Researcher: The binder covers a patch of strands and loops on a multiubiquitin domain-containing protein from Propionibacteriales.

The target sequence is: MITATTETQKGPKHEVNLDGDVQPWPNPTITVPEIRGLAGWGEDQPVVMVDLKTNDERDLREDEVIDLKPGRGFSKKVKFKRGAK

The starting minibinder is: HSEAEIREILYQAALRMAEQLIMKLHKLIRELEKHPGDEEAQRKKEIAEEVQKEANYILAILIENEDGGLSIEELEKALEILKGIRDVLEELQQ

Predicted structure:
């Protein structure tokens, strides 16, 4: 697959929740570089997945392929320590 | 639209709305946590956390019943609650 323009499936069958902004996505899976591209985040921006039932964050590996299931959101990894923890 | 189609439309709307609100609240709470000495920020954080818990609960029920286990009436009630949560979020962001 070449970078931003090649898709193996067409049509919006899935959605990606990016900091609360939901965008269509044609595939049942997404990668971290694809998340950054869709969200307009920096090329080196670490990404977390948020479990929307618990609000727990999980750091995503750069080589991870993520299933787009209900209850998943994505956000930038903040560089500062969270105060409530 | 058939009853089944209407239910599916309402289900997807409720699911999307719950997921959007939870992430927006998550982001707001993380921002407010940066200001622990600001009484107004901490009051807003507590309110955001309260409504986020309500949204988390609704989302869990929606996910558990994705195969059509919720009636149109139940889905309309969920949407009504989520719209109230959205109103709170909008107020906190002013």

How do they meet?

Modeller: Two binder helices lie across the target's hydrophobic V50, L52 and P70 and reach polar residues, including its N17, N55 and E57. All structures and binding effects here are computed, not measured, with each verdict resting on a structure prediction model's assessment of the interface.

Researcher: What does E19->Y/H26->N/Q52->T/L59->H do to the binder?

Modeller: Binder E19 hydrogen-bonds to target N17 and G71, H26 to target E57, and Q52 to target N55, while L59 rests against target L52. Predicted binding is far weaker, with no reliable pose. Disturbing several hydrogen bonds may be responsible, but no single change can be blamed.

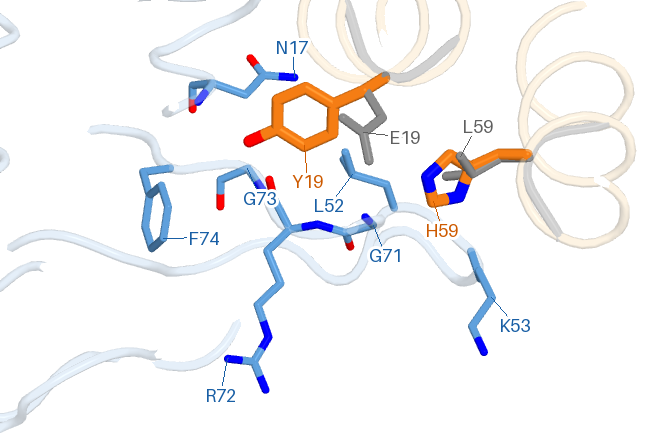
E19->Y and L59->H are overlaid on the earlier pose near target N17, L52 and G71, with old side chains gray, new ones orange and target residues blue. These views use one predicted model apiece and draw its polar contacts as dashes; only those that persist from model to model count as bonds in the text.

Researcher: What about Q52->L?

Modeller: Binder Q52 both touches and hydrogen-bonds to target N55. This variant scores below the starting design. Leucine keeps the contact but cannot form the bond, which probably costs more than binder L59 gains by newly touching target K53.

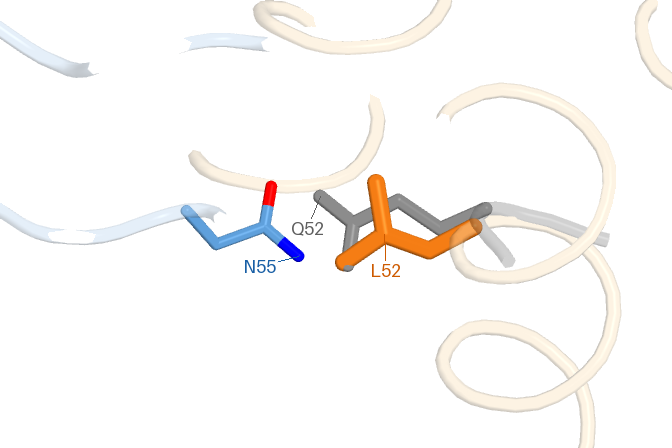
Q52->L is shown beside target N55.

Researcher: And N56->E/E66->D?

Modeller: Binder N56 hydrogen-bonds to the target's L52 backbone and N55 and lies against its K53; binder E66, in a loop, has no lasting contact. The pair is computed to be highly unfavorable, leaving the binder's placement uncertain. Glutamate is longer than asparagine and lacks its donor group, so position 56 is the likelier cause.

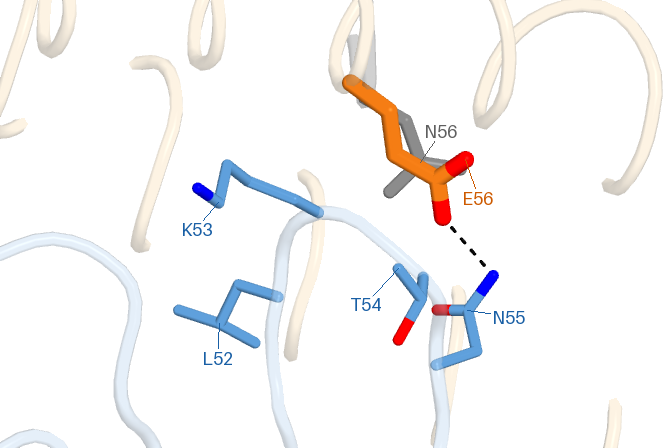
N56->E is shown with target L52, K53, T54 and N55.

Researcher: How does E19->F fare?

Modeller: Binder E19, on the first helix, bonds through its backbone to target N17, touches target L52 and bonds to the backbone of target G71. Predicted binding is much weaker, and no dependable pose emerges. A phenyl ring cannot replace the bond to G71 and may be too bulky here.

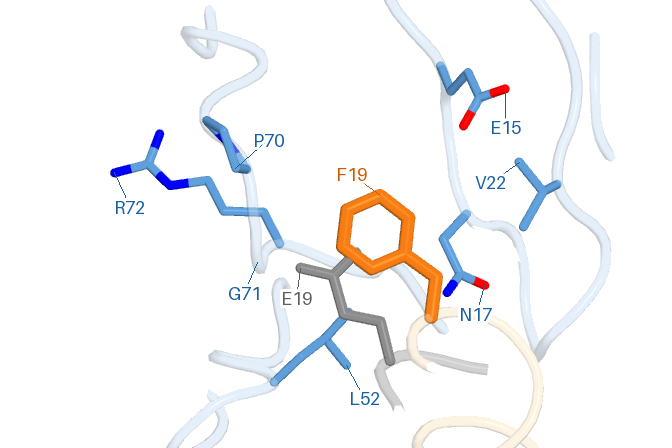
E19->F appears among target N17, L52, P70 and G71.

Researcher: What happens with R16->K/Q20->V/K24->S/H26->M?

Modeller: Binder R16 forms a salt bridge with target E15, Q20 bonds to the backbone of target G20, K24 touches that glycine, and H26 bonds to target E57. The variant scores below the start. The salt bridge survives, but both hydrogen bonds go and binder S24 only grazes the glycine. Those losses may explain the decline, although binder M26 still meets target V50 and N55.

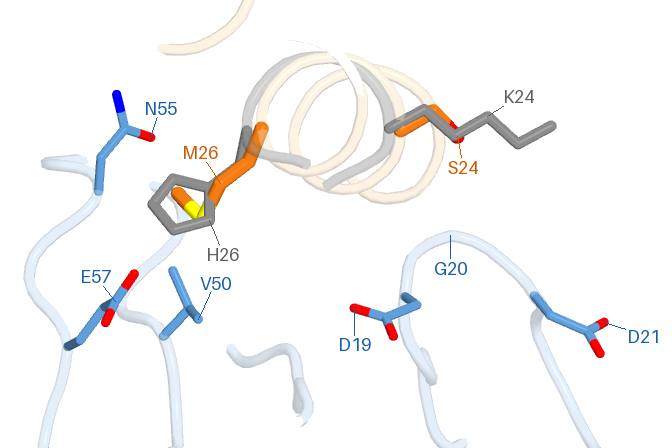
H26->M and K24->S are shown near target G20, V50, N55 and E57.

Researcher: And I63->R?

Modeller: Binder I63, on the second helix, nestles against target K53 and P70. The change is computed to be strongly unfavorable. There is no trustworthy pose to inspect, but a long, positive side chain plausibly suits neither the lysine's charge nor the proline's nonpolar ring.

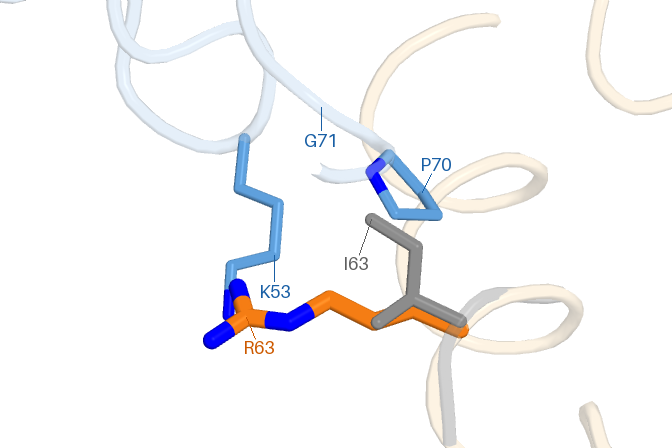
I63->R is overlaid on the earlier pose beside target K53, P70 and G71.

Researcher: What does Q52->M/E66->K do?

Modeller: Of these binder residues, only Q52 has a steady partner, target N55. Predicted binding is weaker. Methionine touches N55 without bonding, binder H26 loses its own contact with N55, and binder K66 stays unengaged. Together with the leucine variant, this suggests that the glutamine's hydrogen bond matters.

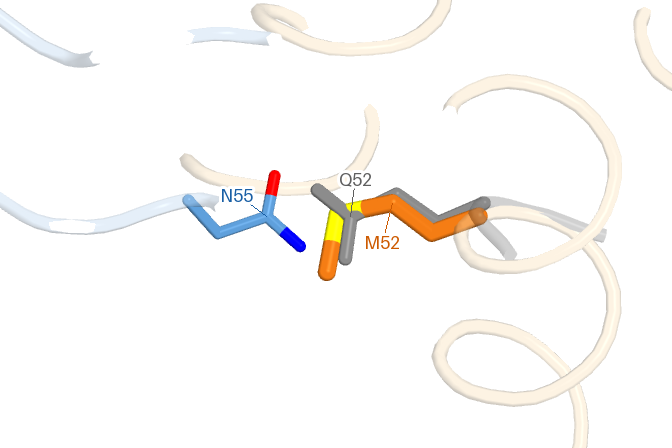
Q52->M is drawn next to target N55.

Researcher: How about L59->A?

Modeller: Binder L59 leans on target L52 from the second helix. The variant scores above the start and becomes the current lead. Alanine hardly reaches L52, and binder H26 loses contact with target N55, so the contacts do not explain the gain. Perhaps leucine crowds this spot.

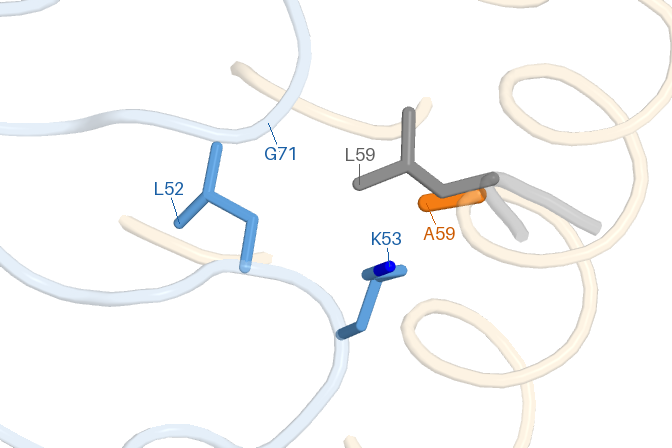
L59->A is shown with target L52, K53 and G71.

Researcher: What does E19->I do on that background?

Modeller: Binder E19 still engages target N17, L52 and G71. This variant scores far below the current lead. Isoleucine retains the first two interactions and adds contact with target V22, while binder E64 gains a salt bridge to target K53. The hydrogen bond to G71 disappears, and those additions apparently cannot compensate.

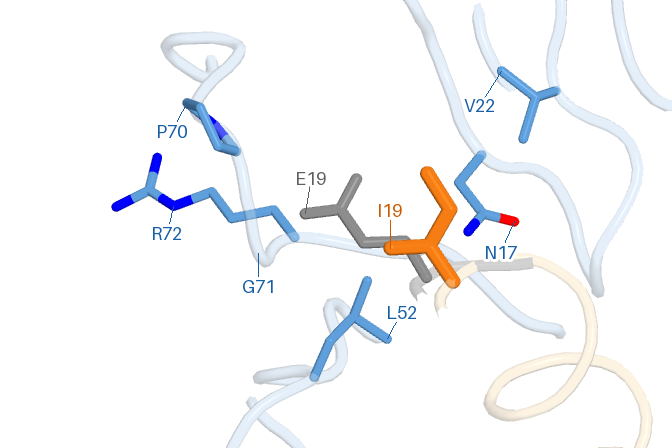
E19->I appears among target N17, V22, L52 and G71.

Researcher: And I63->F?

Modeller: Binder I63 sits against target K53 and P70. With phenylalanine, predicted binding is far weaker. The ring keeps both partners and also reaches target G71, so lost contacts are no explanation. Given the arginine result, this position may have little room for larger side chains.

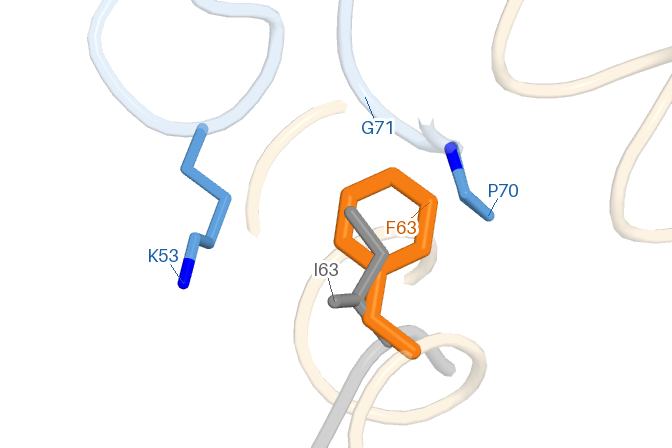
I63->F is shown beside target K53, P70 and G71.

Researcher: What about R16->K alone?

Modeller: Binder R16 pairs with the negative charge of target E15. Predicted binding is essentially unchanged, so the current lead keeps arginine. Lysine preserves the salt bridge and touches target V22, suggesting that either positive residue serves.

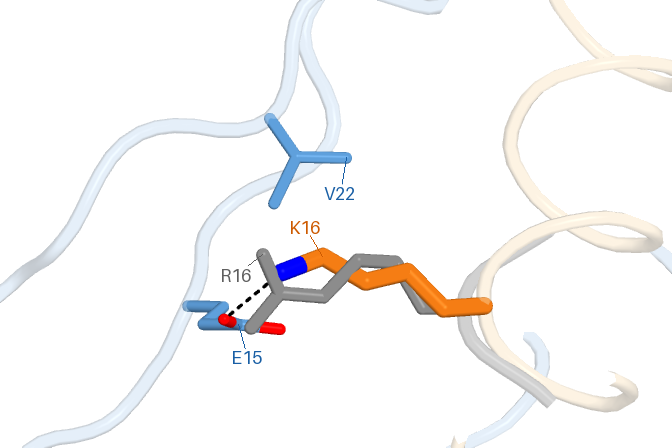
R16->K is drawn with target E15 and V22.

Researcher: How does R16->Y/E19->I/M23->K/R30->W compare?

Modeller: Binder R16 and E19 hold the polar links already described. Binder M23 spreads across target N17, D19, V50, L52, G73 and F74, while R30 engages target E57, S75, K76 and V78. The combination is computed to be very unfavorable and yields no convincing pose. E19->I is already costly alone, and burying a charge at position 23 may add to the damage.

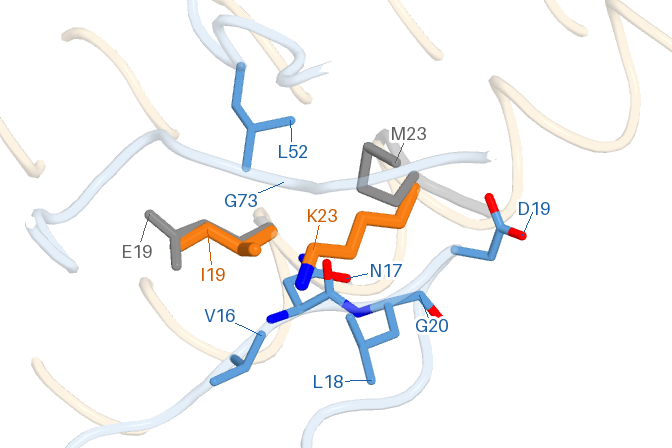
M23->K and E19->I are overlaid on the earlier pose near target N17, D19, L52 and G73.

Researcher: And E19->D/R30->Q?

Modeller: Binder E19 reaches the backbone of target G71. Binder R30 makes a salt bridge to the target's E57, bonds to its S75 and K76, and touches its V78. The variant falls far below the current lead. Aspartate keeps the charge but loses the G71 bond, and glutamine makes only a hydrogen bond to E57. Both may be too short, though their effects cannot be separated.

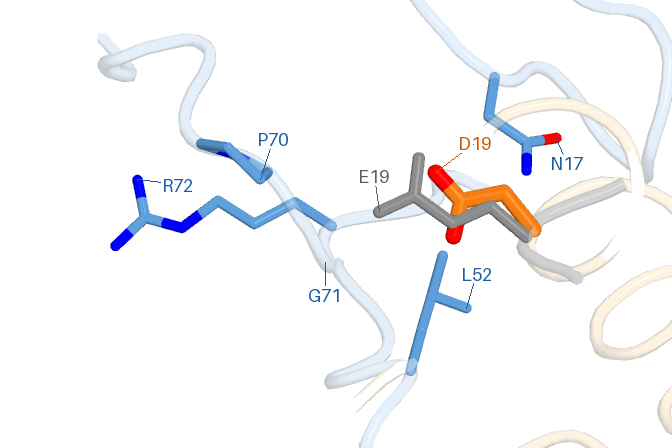
E19->D is shown near target N17, L52 and G71.

Researcher: What comes of P36->M/A59->V?

Modeller: Binder P36 is a loop residue with no steady partner, and A59 just brushes target L52. Predicted binding is stronger, and both changes enter the current lead. Binder M36 remains unengaged, while V59 lightly touches target L52, K53 and G71. Valine may fill the space without crowding, but these faint contacts leave the cause open, and the loop change could contribute.

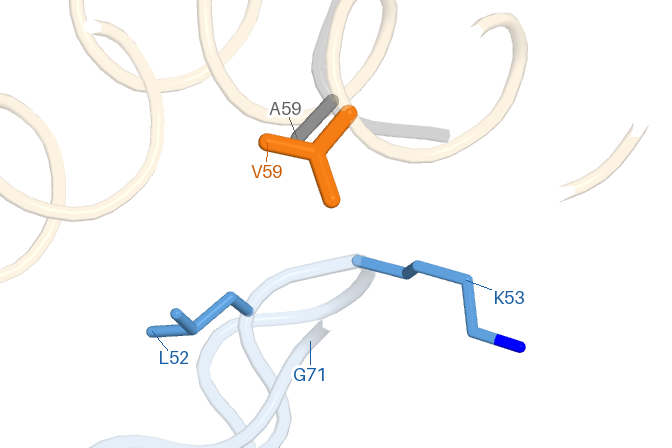
A59->V appears beside target L52, K53 and G71.

Researcher: What about R16->Y/H26->I/Q52->S/N56->Y?

Modeller: The original residues make polar links to the target: R16 to its E15, H26 to its E57, Q52 to its N55, and N56 to its L52 and N55. Predicted binding is much weaker, with no reliable placement. Replacing polar partners on both helices probably removes too much of what aligns them.

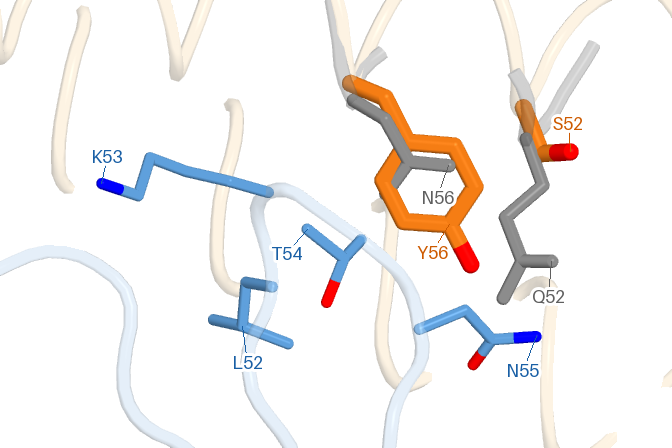
N56->Y and Q52->S are shown with target L52, K53, T54 and N55.

Researcher: And K24->A/A60->S?

Modeller: Binder K24 lies against target G20, and A60 against target K53. This variant scores far below the current lead. Both replacements only skim the target, and binder Q20 loses its bond to the G20 backbone. Looser packing may contribute, though it hardly explains so large a drop.

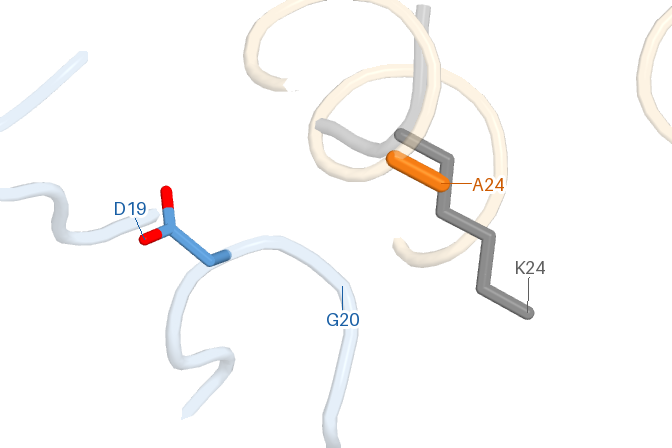
K24->A is drawn near target D19 and G20.

Researcher: How does R16->K/I22->V/E33->M/Y57->T fare?

Modeller: Binder R16 pairs with target E15 and I22 touches target L52, while binder E33 and Y57 lack steady partners. The set is computed to be favorable, and all four changes are kept. Binder K16 holds the salt bridge and meets target V22, binder V22 still touches target L52, and T57 remains unengaged. Binder M33 now reaches target F80 and R30 regains contact with target V78, although Q20 loses its bond to target G20. The added hydrophobic contact is a plausible cause, but only R16->K has a result by itself, and that is neutral.

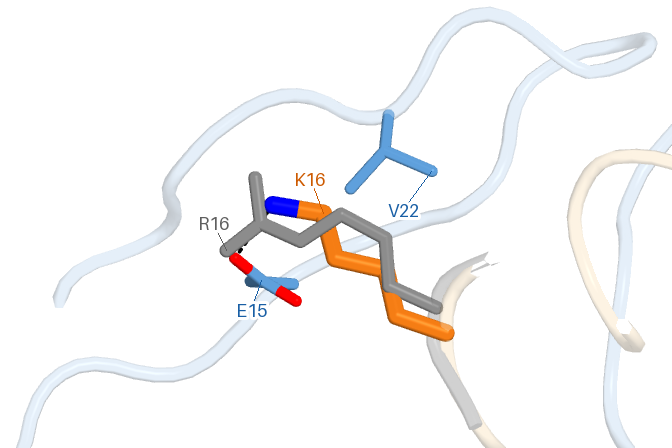
R16->K is shown beside target E15 and V22.

Researcher: What does N56->W/V59->W do?

Modeller: Binder N56 hydrogen-bonds to target L52 and N55, and V59 now rests against that same leucine. Predicted binding is far weaker, and the pose is uncertain. Two tryptophans about a helical turn apart probably crowd the surface while sacrificing the asparagine's bonds.

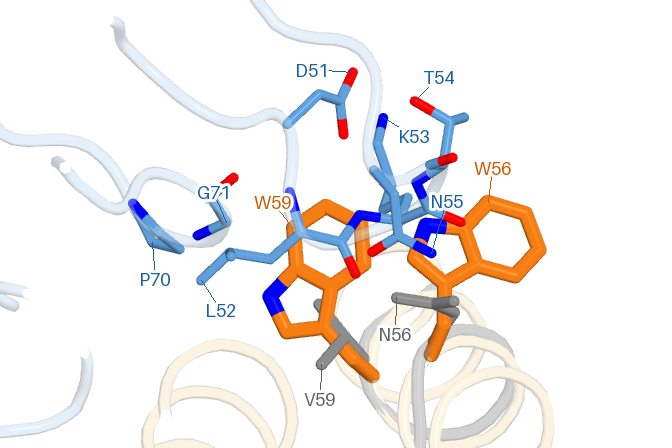
N56->W and V59->W are overlaid on the earlier pose near target L52, K53, N55 and P70.

Researcher: Which design comes out best overall?

Modeller: The one carrying R16->K/I22->V/E33->M/P36->M/Y57->T/L59->V scores far above the start and has a confidently predicted interface.

Its sequence is: HSEAEIREILYQAALKMAEQLVMKLHKLIRELMKHMGDEEAQRKKEIAEEVQKEANTIVAILIENEDGGLSIEELEKALEILKGIRDVLEELQQ

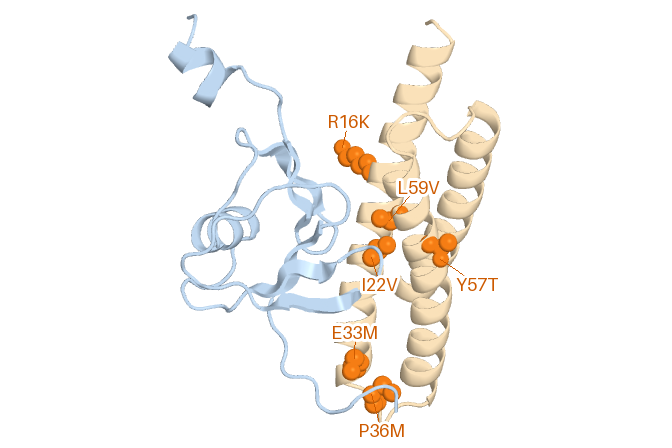
The final complex has the target in pale blue and the binder in pale orange, with side chains that differ from the start as orange spheres.

Researcher: So what does this target want from a binder?

Modeller: The predictions favor close hydrophobic packing surrounded by well-placed hydrogen bonds. On the first helix, they favor glutamate at 19 to reach the backbone of target G71, and accept lysine or arginine at 16 opposite target E15. The best design also keeps M23 over target V50 and L52, H26 bonded to target E57, and R30 linking target D19, S75 and K76, and adds M33 against target F80. Support for those four, and for keeping binder K24 and A60, comes only from combined changes.

On the second helix, the predictions favor the amides Q52 and N56 facing target N55, a compact nonpolar residue at 59, and isoleucine at 63 against target K53 and P70. They argue against trading the hydrogen bonds at binder positions 19 and 52 for hydrophobic contact, and against larger side chains at 56, 59 and 63.